# Editing a minibinder against a PTS EIIA domain

The target was a PTS EIIA type-2 domain-containing protein from Lactobacillaceae, and the sequence used may represent a single domain of it. The site was a largely helical surface on which nonpolar side chains lay among charged and polar ones.

Target sequence: MMKLFRKNVYTDVELADNNEIAALKLIAHTAADKLGVDEQELKSGLIVREAMSTSAMGDIAVPHANASDIANPTVLAFTFAEPIIWGEAPTHSVDTVIALIMPRNEHQEDYNDVLDSFAKHMTQPADVAAMAASKQDENGLVNIINNWLPVTVLA

Starting minibinder, 92 residues: DLKIKKKEFLQALYLFAHMEHGEDAKVDIDVDLTEEEAIVTFNIIDSDGNPVNITVRYDIKKEEVELLYANVEVTQKYLSALLFLFKFFLNN

The predicted pose of the binder on its target:
């Protein structure tokens, strides 16, 4: 089950360059350090998946990758002191990044349910506004993001 | 170190090739890197057994990719993905 914990929330983050590349490097470093996994493997995974299809959805981005040597899916959330320039044609001004890191244990890894849920929420103005209003509210981010993460109760 | 940078770049290109052409694909990638450009040649047998041979040039200063040769159709999406990877690893 995928869940965001408060210890994995980073607010008001400052980057030397407010662009996608700098953000993904920071995210890869932070996640690898937190999880105790190979930073280069994680960075390459995040970058290659982003290159194949942008993870930007309006004011948020949801970069995702697999990592070796973790047992459980991990969610991290980052908000930034200044908006991040994300993507090209179109370019997005991203306030909040939700990173999804999954165990590398199967070639059939599938993020579609999570991405579909976030994309749906980002079409609803009230949800967009609630996310934007929580930019500096760690508990608010945890509550919103966990409500957006699909929770499948298997019988 | 430039040798380490080239190794990391090549590892990312292998990951890209397997994601595009299949986890079972047989992938051989050659990178000829100078201060001005990268010439990248993909020699792949995809998961269905079909040969895929693609050569691209990346201009480091202009940050532009050019398709030099391909035996298959190469989409703009494919070239855009390569451009992103080249910029990430070669210009940053």
């Amino acid at each position: 089950m995928m869940k965001l914990f408060r210890k994995n929330v980073y607010t008001d983050v400052e980057l030397a360059d407010n662009n996608e590349i700098a953000a993904l490097k920071l995210i890869a470093h932070t996640a690898a350090d937190k999880l105790g996994v190979d930073e280069q493997e994680l960075k390459s995974g995040l970058i290659v998946r982003e290159a194949m299809s942008t993870s930007a959805m309006g004011d948020i981005a949801v970069p995702h990758a697999n990592a070796s040597d973790i047992a459980n899916p991990t969610v991290l959330a980052f908000t930034f002191a200044e908006p991040i320039i994300w993507g090209e044609a179109p370019t997005h001004s991203v306030d909040t990044v939700i990173a999804l890191i999954m165990p590398r244990n199967e070639h059939q890894e599938d993020y579609n349910d999570v991405l579909d849920s976030f994309a749906k929420h980002m079409t609803q103005p009230a949800d967009v506004a609630a996310m934007a209003a929580s930019k500096q509210d760690e508990n608010g981010l945890v509550n919103i993001i966990n409500n957006w993460l699909p929770v499948t109760v298997l019988a | 170190d430039l040798k380490i940078k080239k190794k990391e770049f090549l590892q990312a290109l292998y990951l890209f090739a397997h994601m595009e052409h299949g986890e079972d694909a047989k992938v051989d990638i050659d990178v000829d890197l100078t201060e001005e450009e990268a010439i990248v040649t993909f020699n792949i047998i995809d998961s269905d057994g079909n040969p895929v041979n693609i050569t691209v040039r990346y201009d480091i200063k202009k940050e532009e990719v050019e398709l030099l040769y391909a035996n298959v159709e190469v989409t703009q999406k494919y070239l855009s993905a390569l451009l992103f990877l080249f910029k990430f690893f070669l210009n940053n």

All structures and binding outcomes described here were predicted by a model, and none was measured in an experiment.

Target residues I21, I47, V48, A51 and M52 formed the nonpolar part of the site. In the starting design, the binder's first helix laid L15, F16 and M19 over the area around target V48, while its E8 touched target Q40. The second helix contributed A81, F84, L85 and F88, along with a salt bridge from K87 to target E88. Each trial edited the working design, meaning the best design up to that point, and was compared with it. Edits always refer to binder residues.

## Trial 1: A81I

With A81I, the design was about as likely to bind as before, by the model. Alanine on the second helix had touched target A51, and isoleucine reached target M52 as well, while binder F84 lost contact with target E50. The added nonpolar surface brought no net benefit, so alanine stayed.

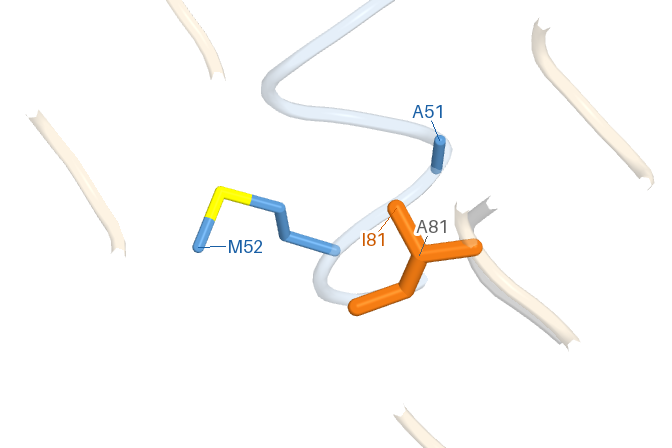
A81I beside target A51 and M52, with the old side chain in gray, the new one in orange and target residues in blue. The close-ups each come from a single predicted structure, whose polar contacts are dashed; the discussion ignores those that don't recur across predictions.

## Trial 2: L85F

L85F underperformed badly in silico and was dropped. Leucine on the second helix had nestled against target I47, V48 and A51, but with phenylalanine the model could not place the binder reliably. A rigid aromatic ring was probably too large for this space.

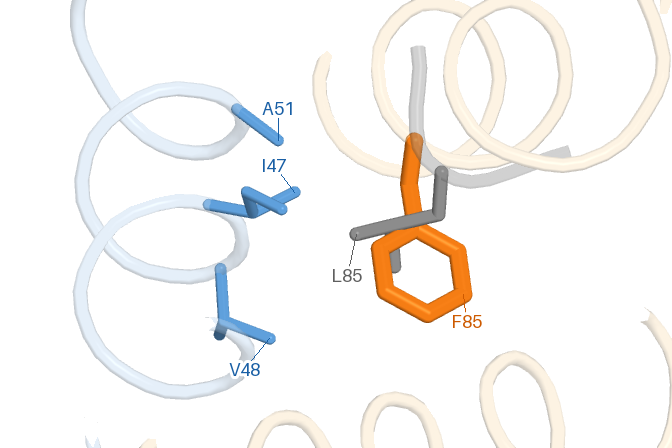
L85F with target I47, V48 and A51.

## Trial 3: A81W

The A81W variant was expected to be a much weaker binder. Where alanine had sat against target A51, tryptophan left no dependable docked arrangement. Since isoleucine had been tolerated, the position seemed to have some spare room, though too little for an indole ring. The working design kept A81.

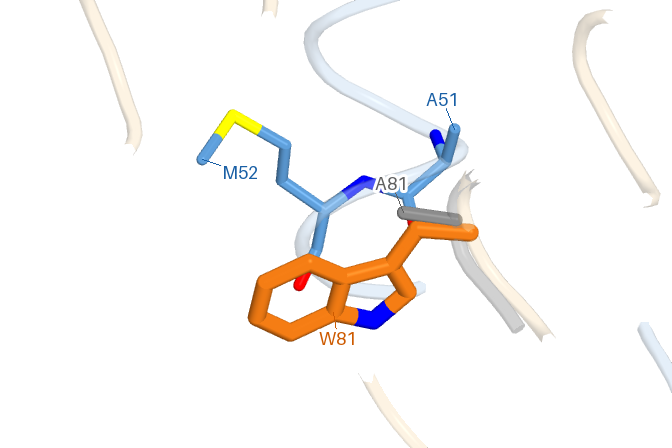
A81W near target A51 and M52.

## Trial 4: E8Q

E8Q made the design far less likely to bind, by the model, and was rejected. Glutamate on the first helix had rested against target Q40, and after the edit the binder's placement became uncertain. Glutamine has nearly the same shape but no charge, which suggested that the negative charge mattered, although the Q40 contact alone did not explain why.

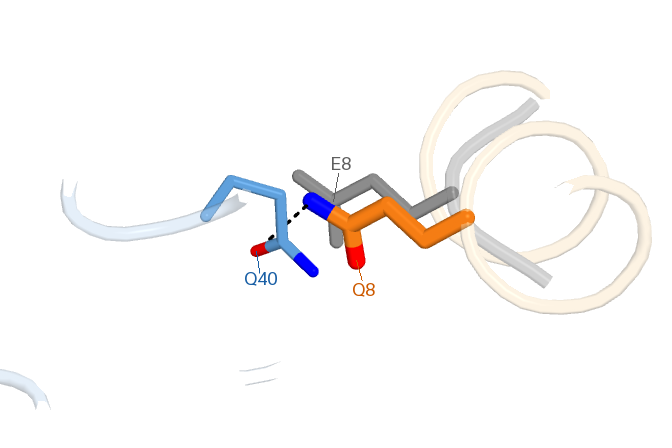
E8Q next to target Q40.

## Trial 5: L15S/A81V

Together, L15S/A81V underperformed in silico. Binder L15 had packed against target V48, which serine only grazed, while V81 kept the contact with target A51 and added M52. Binder K77 gained packing and a backbone hydrogen bond at target M52, and binder F89 reached target I47, but binder M19 and F84 lost target R49 and E50, respectively.

Reduced nonpolar cover over target V48 was a plausible cause, though the edits were not tested separately. Neither was kept.

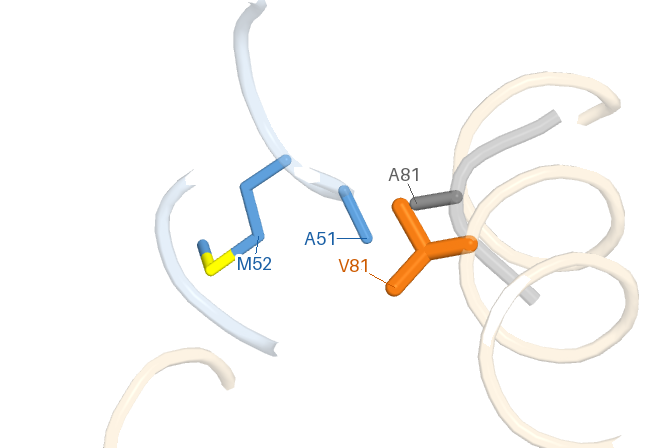
The A81V edit with target A51 and M52.

## Trial 6: E8S

A weaker binder was expected from E8S, so E8 remained. In place of glutamate's contact with target Q40, there was no trustworthy complex to inspect. Serine, like glutamine, is polar but neutral, so this result also fitted a preference for an acidic side chain here.

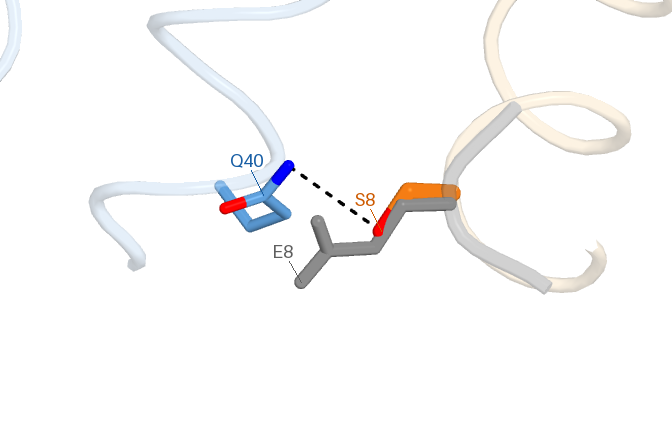
E8S alongside target Q40.

## Trial 7: F16M

F16M performed about level with the working design in silico and was not adopted. Methionine on the first helix covered target V48 and M52 as phenylalanine had, although binder F84 lost target E50. A flexible nonpolar chain could apparently stand in for the aromatic ring.

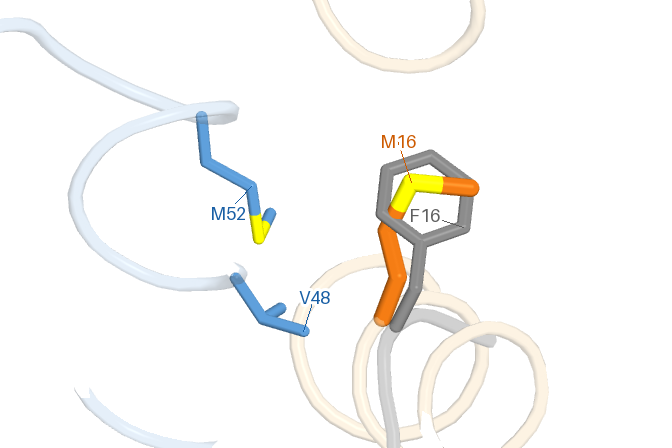
F16M with target V48 and M52.

## Trial 8: L85I

L85I outperformed the working design in silico and was carried forward. Isoleucine kept leucine's contacts with target V48 and A51 but gave up I47, and binder F89 came to rest on target S44. Leucine and isoleucine are the same size and differ in where they branch. Taken with L85F, this suggested that position 85 was sensitive to the shape of its nonpolar side chain.

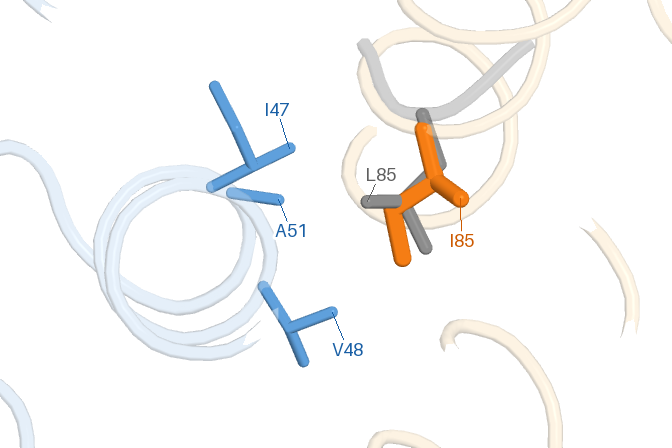
L85I beside target I47, V48 and A51.

## Trial 9: L83R

By the model, L83R made the design more likely to bind. Leucine at this second-helix position had made no lasting contact with the target, whereas arginine formed a salt bridge with E88 in a target loop. Binder F89 lost its contact with target S44, but the long, positive side chain reaching an acidic partner probably more than compensated. R83 joined I85 in the working design.

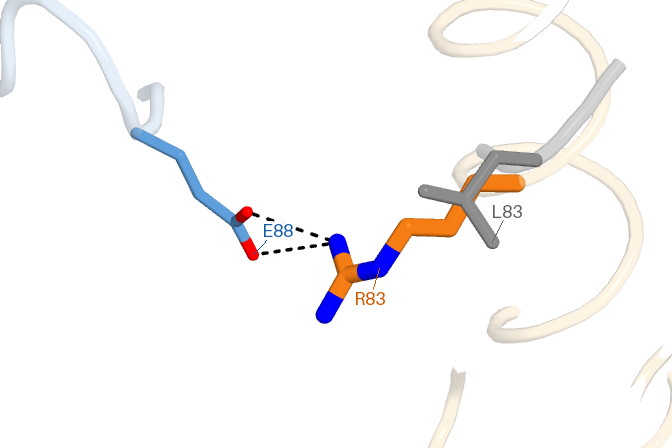
L83R and target E88.

## Trial 10: A12L

The A12L variant was expected to be a weaker binder and was set aside. Alanine on the first helix had only brushed target S44 and V48, while leucine packed against both. The added contact did not explain the result, though the larger side chain may have crowded a place where binder and target already lay close.

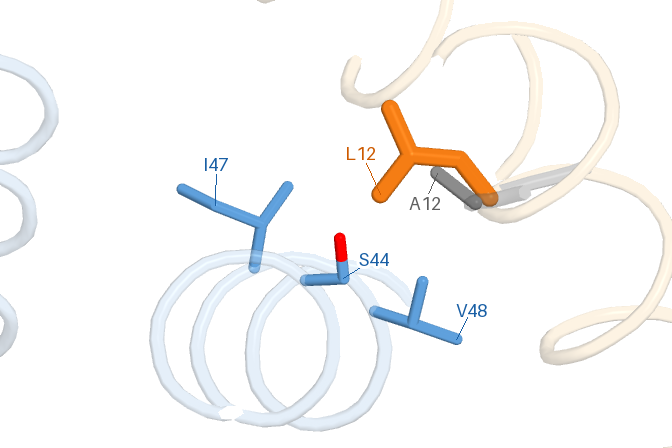
A12L near target S44, I47 and V48.

## Trial 11: L15V

L15V left the predicted likelihood of binding essentially unchanged. In the working design, binder L15 now touched target S44 as well as V48, and valine retained only V48. Nonpolar contact with V48 therefore looked like the main job of this position, in keeping with the earlier pair containing L15S. Leucine stayed.

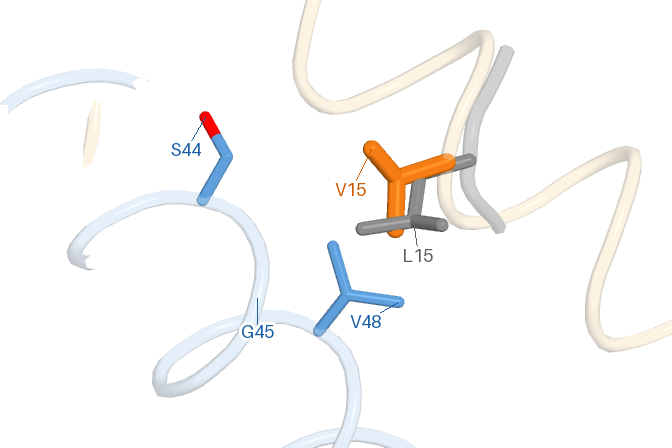
L15V with target S44, G45 and V48.

## Trial 12: F88E

F88E underperformed by a wide margin in silico and was discarded. Phenylalanine on the second helix had lain against target I21, K25, K43 and I47. With glutamate, the binder docked differently and the new side chain touched target V48 instead. The nearby target lysines might have seemed inviting for an acid, but placing a charge against the target isoleucines was probably costly.

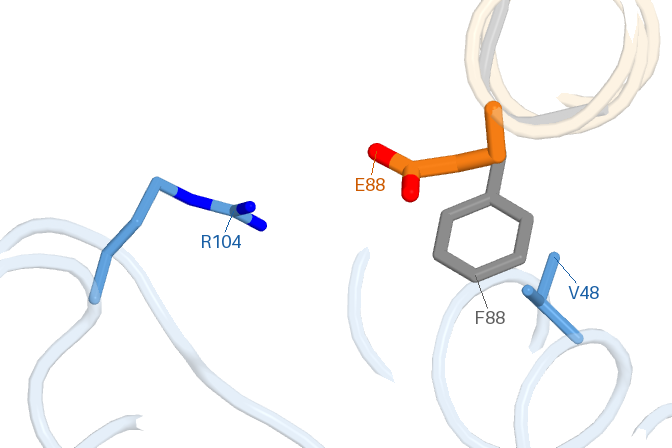
F88E with target V48 and R104, the old binder superimposed on the new pose.

## Trial 13: F16K

With F16K, the design was less likely to bind, by the model, and F16 was retained. Lysine still touched target V48 but lost phenylalanine's contact with target M52. Methionine had preserved both without penalty, so this position appeared to need an uncharged, nonpolar side chain that could span them.

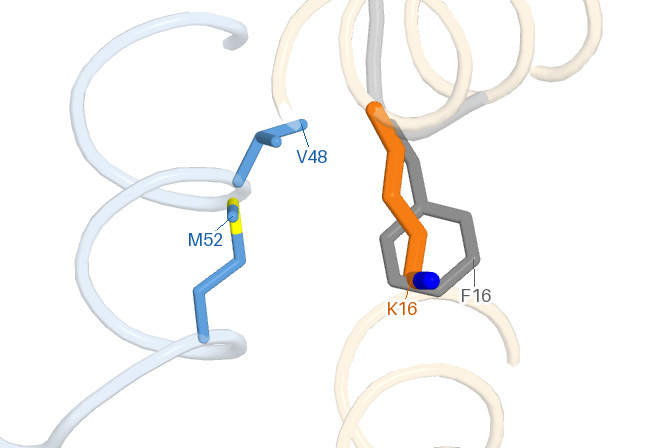
F16K beside target V48 and M52.

## Trial 14: F88A

F88A was expected to give a much stronger binder and entered the working design. Alanine kept the contacts with target I21 and I47, gave up packing against K25 and K43, and made a backbone hydrogen bond to target K25. Binder F84 gained target L24 and binder F89 gained target I47, while binder K87 lost its salt bridge to target E88 and binder N92 lost target I21.

Removing the ring may have let the helix settle more favorably. Read alongside F88E, the result pointed to a small, nonpolar residue as the better match here.

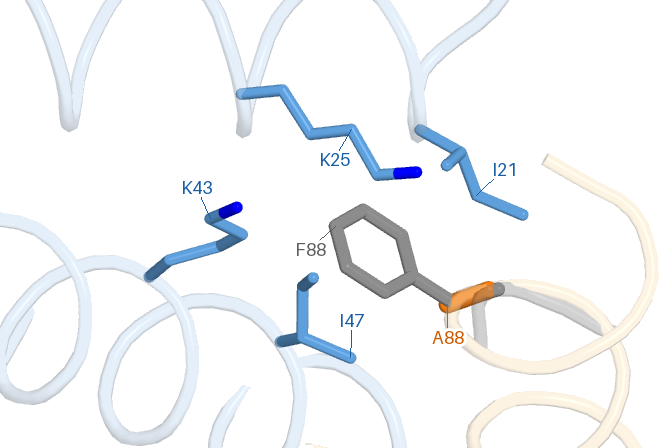
F88A among target I21, K25, K43 and I47.

## Trial 15: A81L/F89W

The pair A81L/F89W severely underperformed in silico, and neither edit was retained. Leucine added target M52 to alanine's contact with A51, and tryptophan added target K43 and S44 to phenylalanine's contact with I47. Binder E8 also gained a backbone hydrogen bond to target Q40. However, binder F16 lost target V48, and binder F84 lost target L24 and E50.

Extra bulk on the second helix may have disturbed the surrounding packing, but the effect could not be assigned to either edit alone.

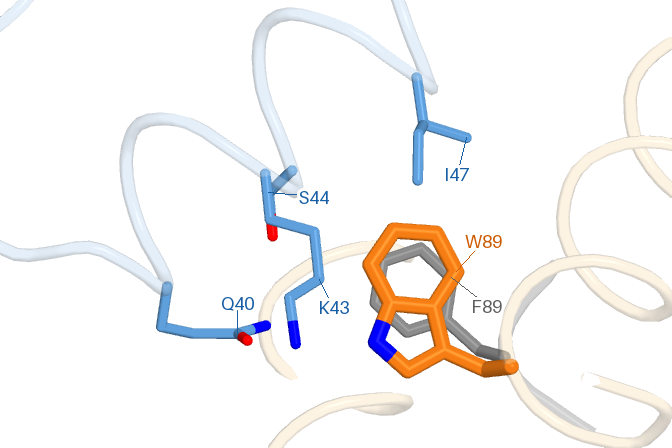
The F89W edit with target Q40, K43, S44 and I47.

## Trial 16: I4V/F9L

I4V/F9L outperformed the working design in silico, and both edits were kept. Neither first-helix position touched the target consistently, before or after. Elsewhere, binder K87 regained its salt bridge with target E88, and binder F84 lost target L24. The smaller side chains may have adjusted the binder's own packing, but the contacts gave no direct explanation, and the two edits were not separated.

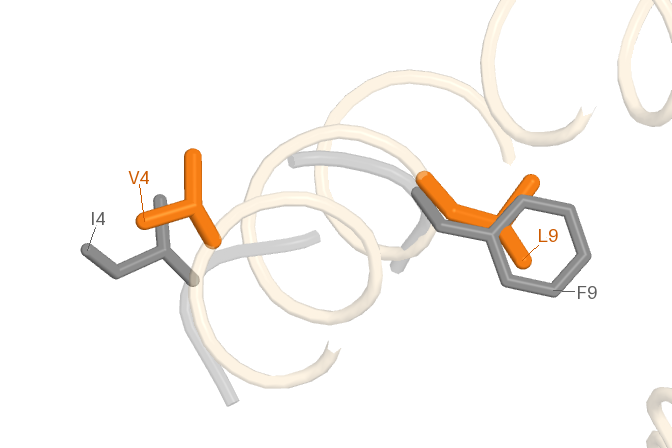
I4V/F9L, with no target residue near enough to be drawn.

## Trial 17: K7E/E8D

The K7E/E8D variant was expected to bind about as well as the working design and did not replace it. Position 7 made no stable target contact with either side chain. Binder E8 had by now formed a salt bridge with target K43 in addition to touching Q40, and the shorter aspartate kept only Q40. The outcome fitted the idea that negative charge in this region mattered more than that particular bridge, though K7E might have compensated.

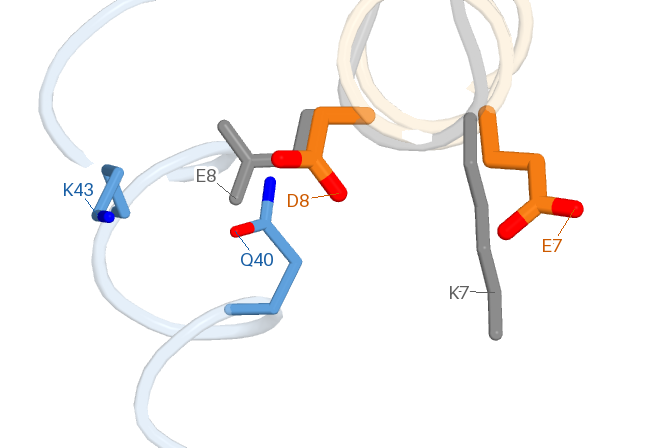
K7E/E8D with target Q40 and K43.

## The final design and what the target wanted

The best design overall carried I4V/F9L/L83R/L85I/F88A. It was expected to be a much stronger binder than the starting design, and its interface was predicted with confidence.

Final sequence: DLKVKKKELLQALYLFAHMEHGEDAKVDIDVDLTEEEAIVTFNIIDSDGNPVNITVRYDIKKEEVELLYANVEVTQKYLSALRFIFKAFLNN

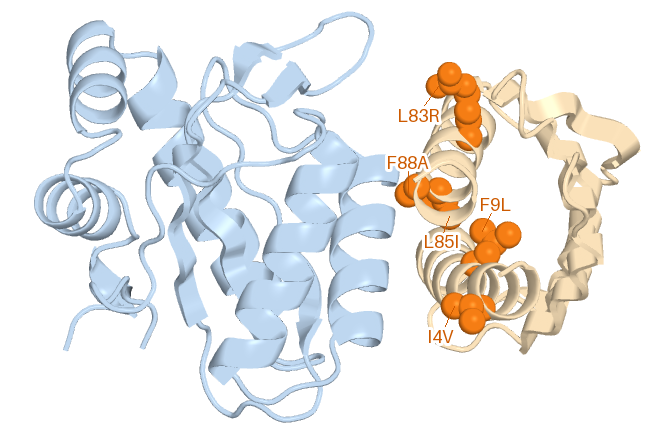
The whole final complex, with the target in pale blue, the binder in pale orange and side chains that differ from the start as orange spheres.

The predictions favored a closely fitted nonpolar face across target I21, I47, V48, A51 and M52. On the binder's first helix, this meant leucine or valine at 15 and phenylalanine or methionine at 16, beside the unedited M19. On the second, it meant isoleucine at 85 and a small alanine at 88, with F84 and F89 supplying aromatic packing. Alanine was sufficient at 81 and preferred over leucine at 12. Away from the interface, binder V4 and L9 were favored as a pair.

Around that face, the predictions favored complementary charge: an acidic residue at binder position 8 near target Q40 and K43, and binder R83 joining K87 opposite target E88. They disfavored neutralizing position 8, putting lysine at 16 or glutamate at 88, and placing large rings at 81, 85 or 88. Across these trials, a side chain's fit was a better guide to predicted binding than how much of the target it touched.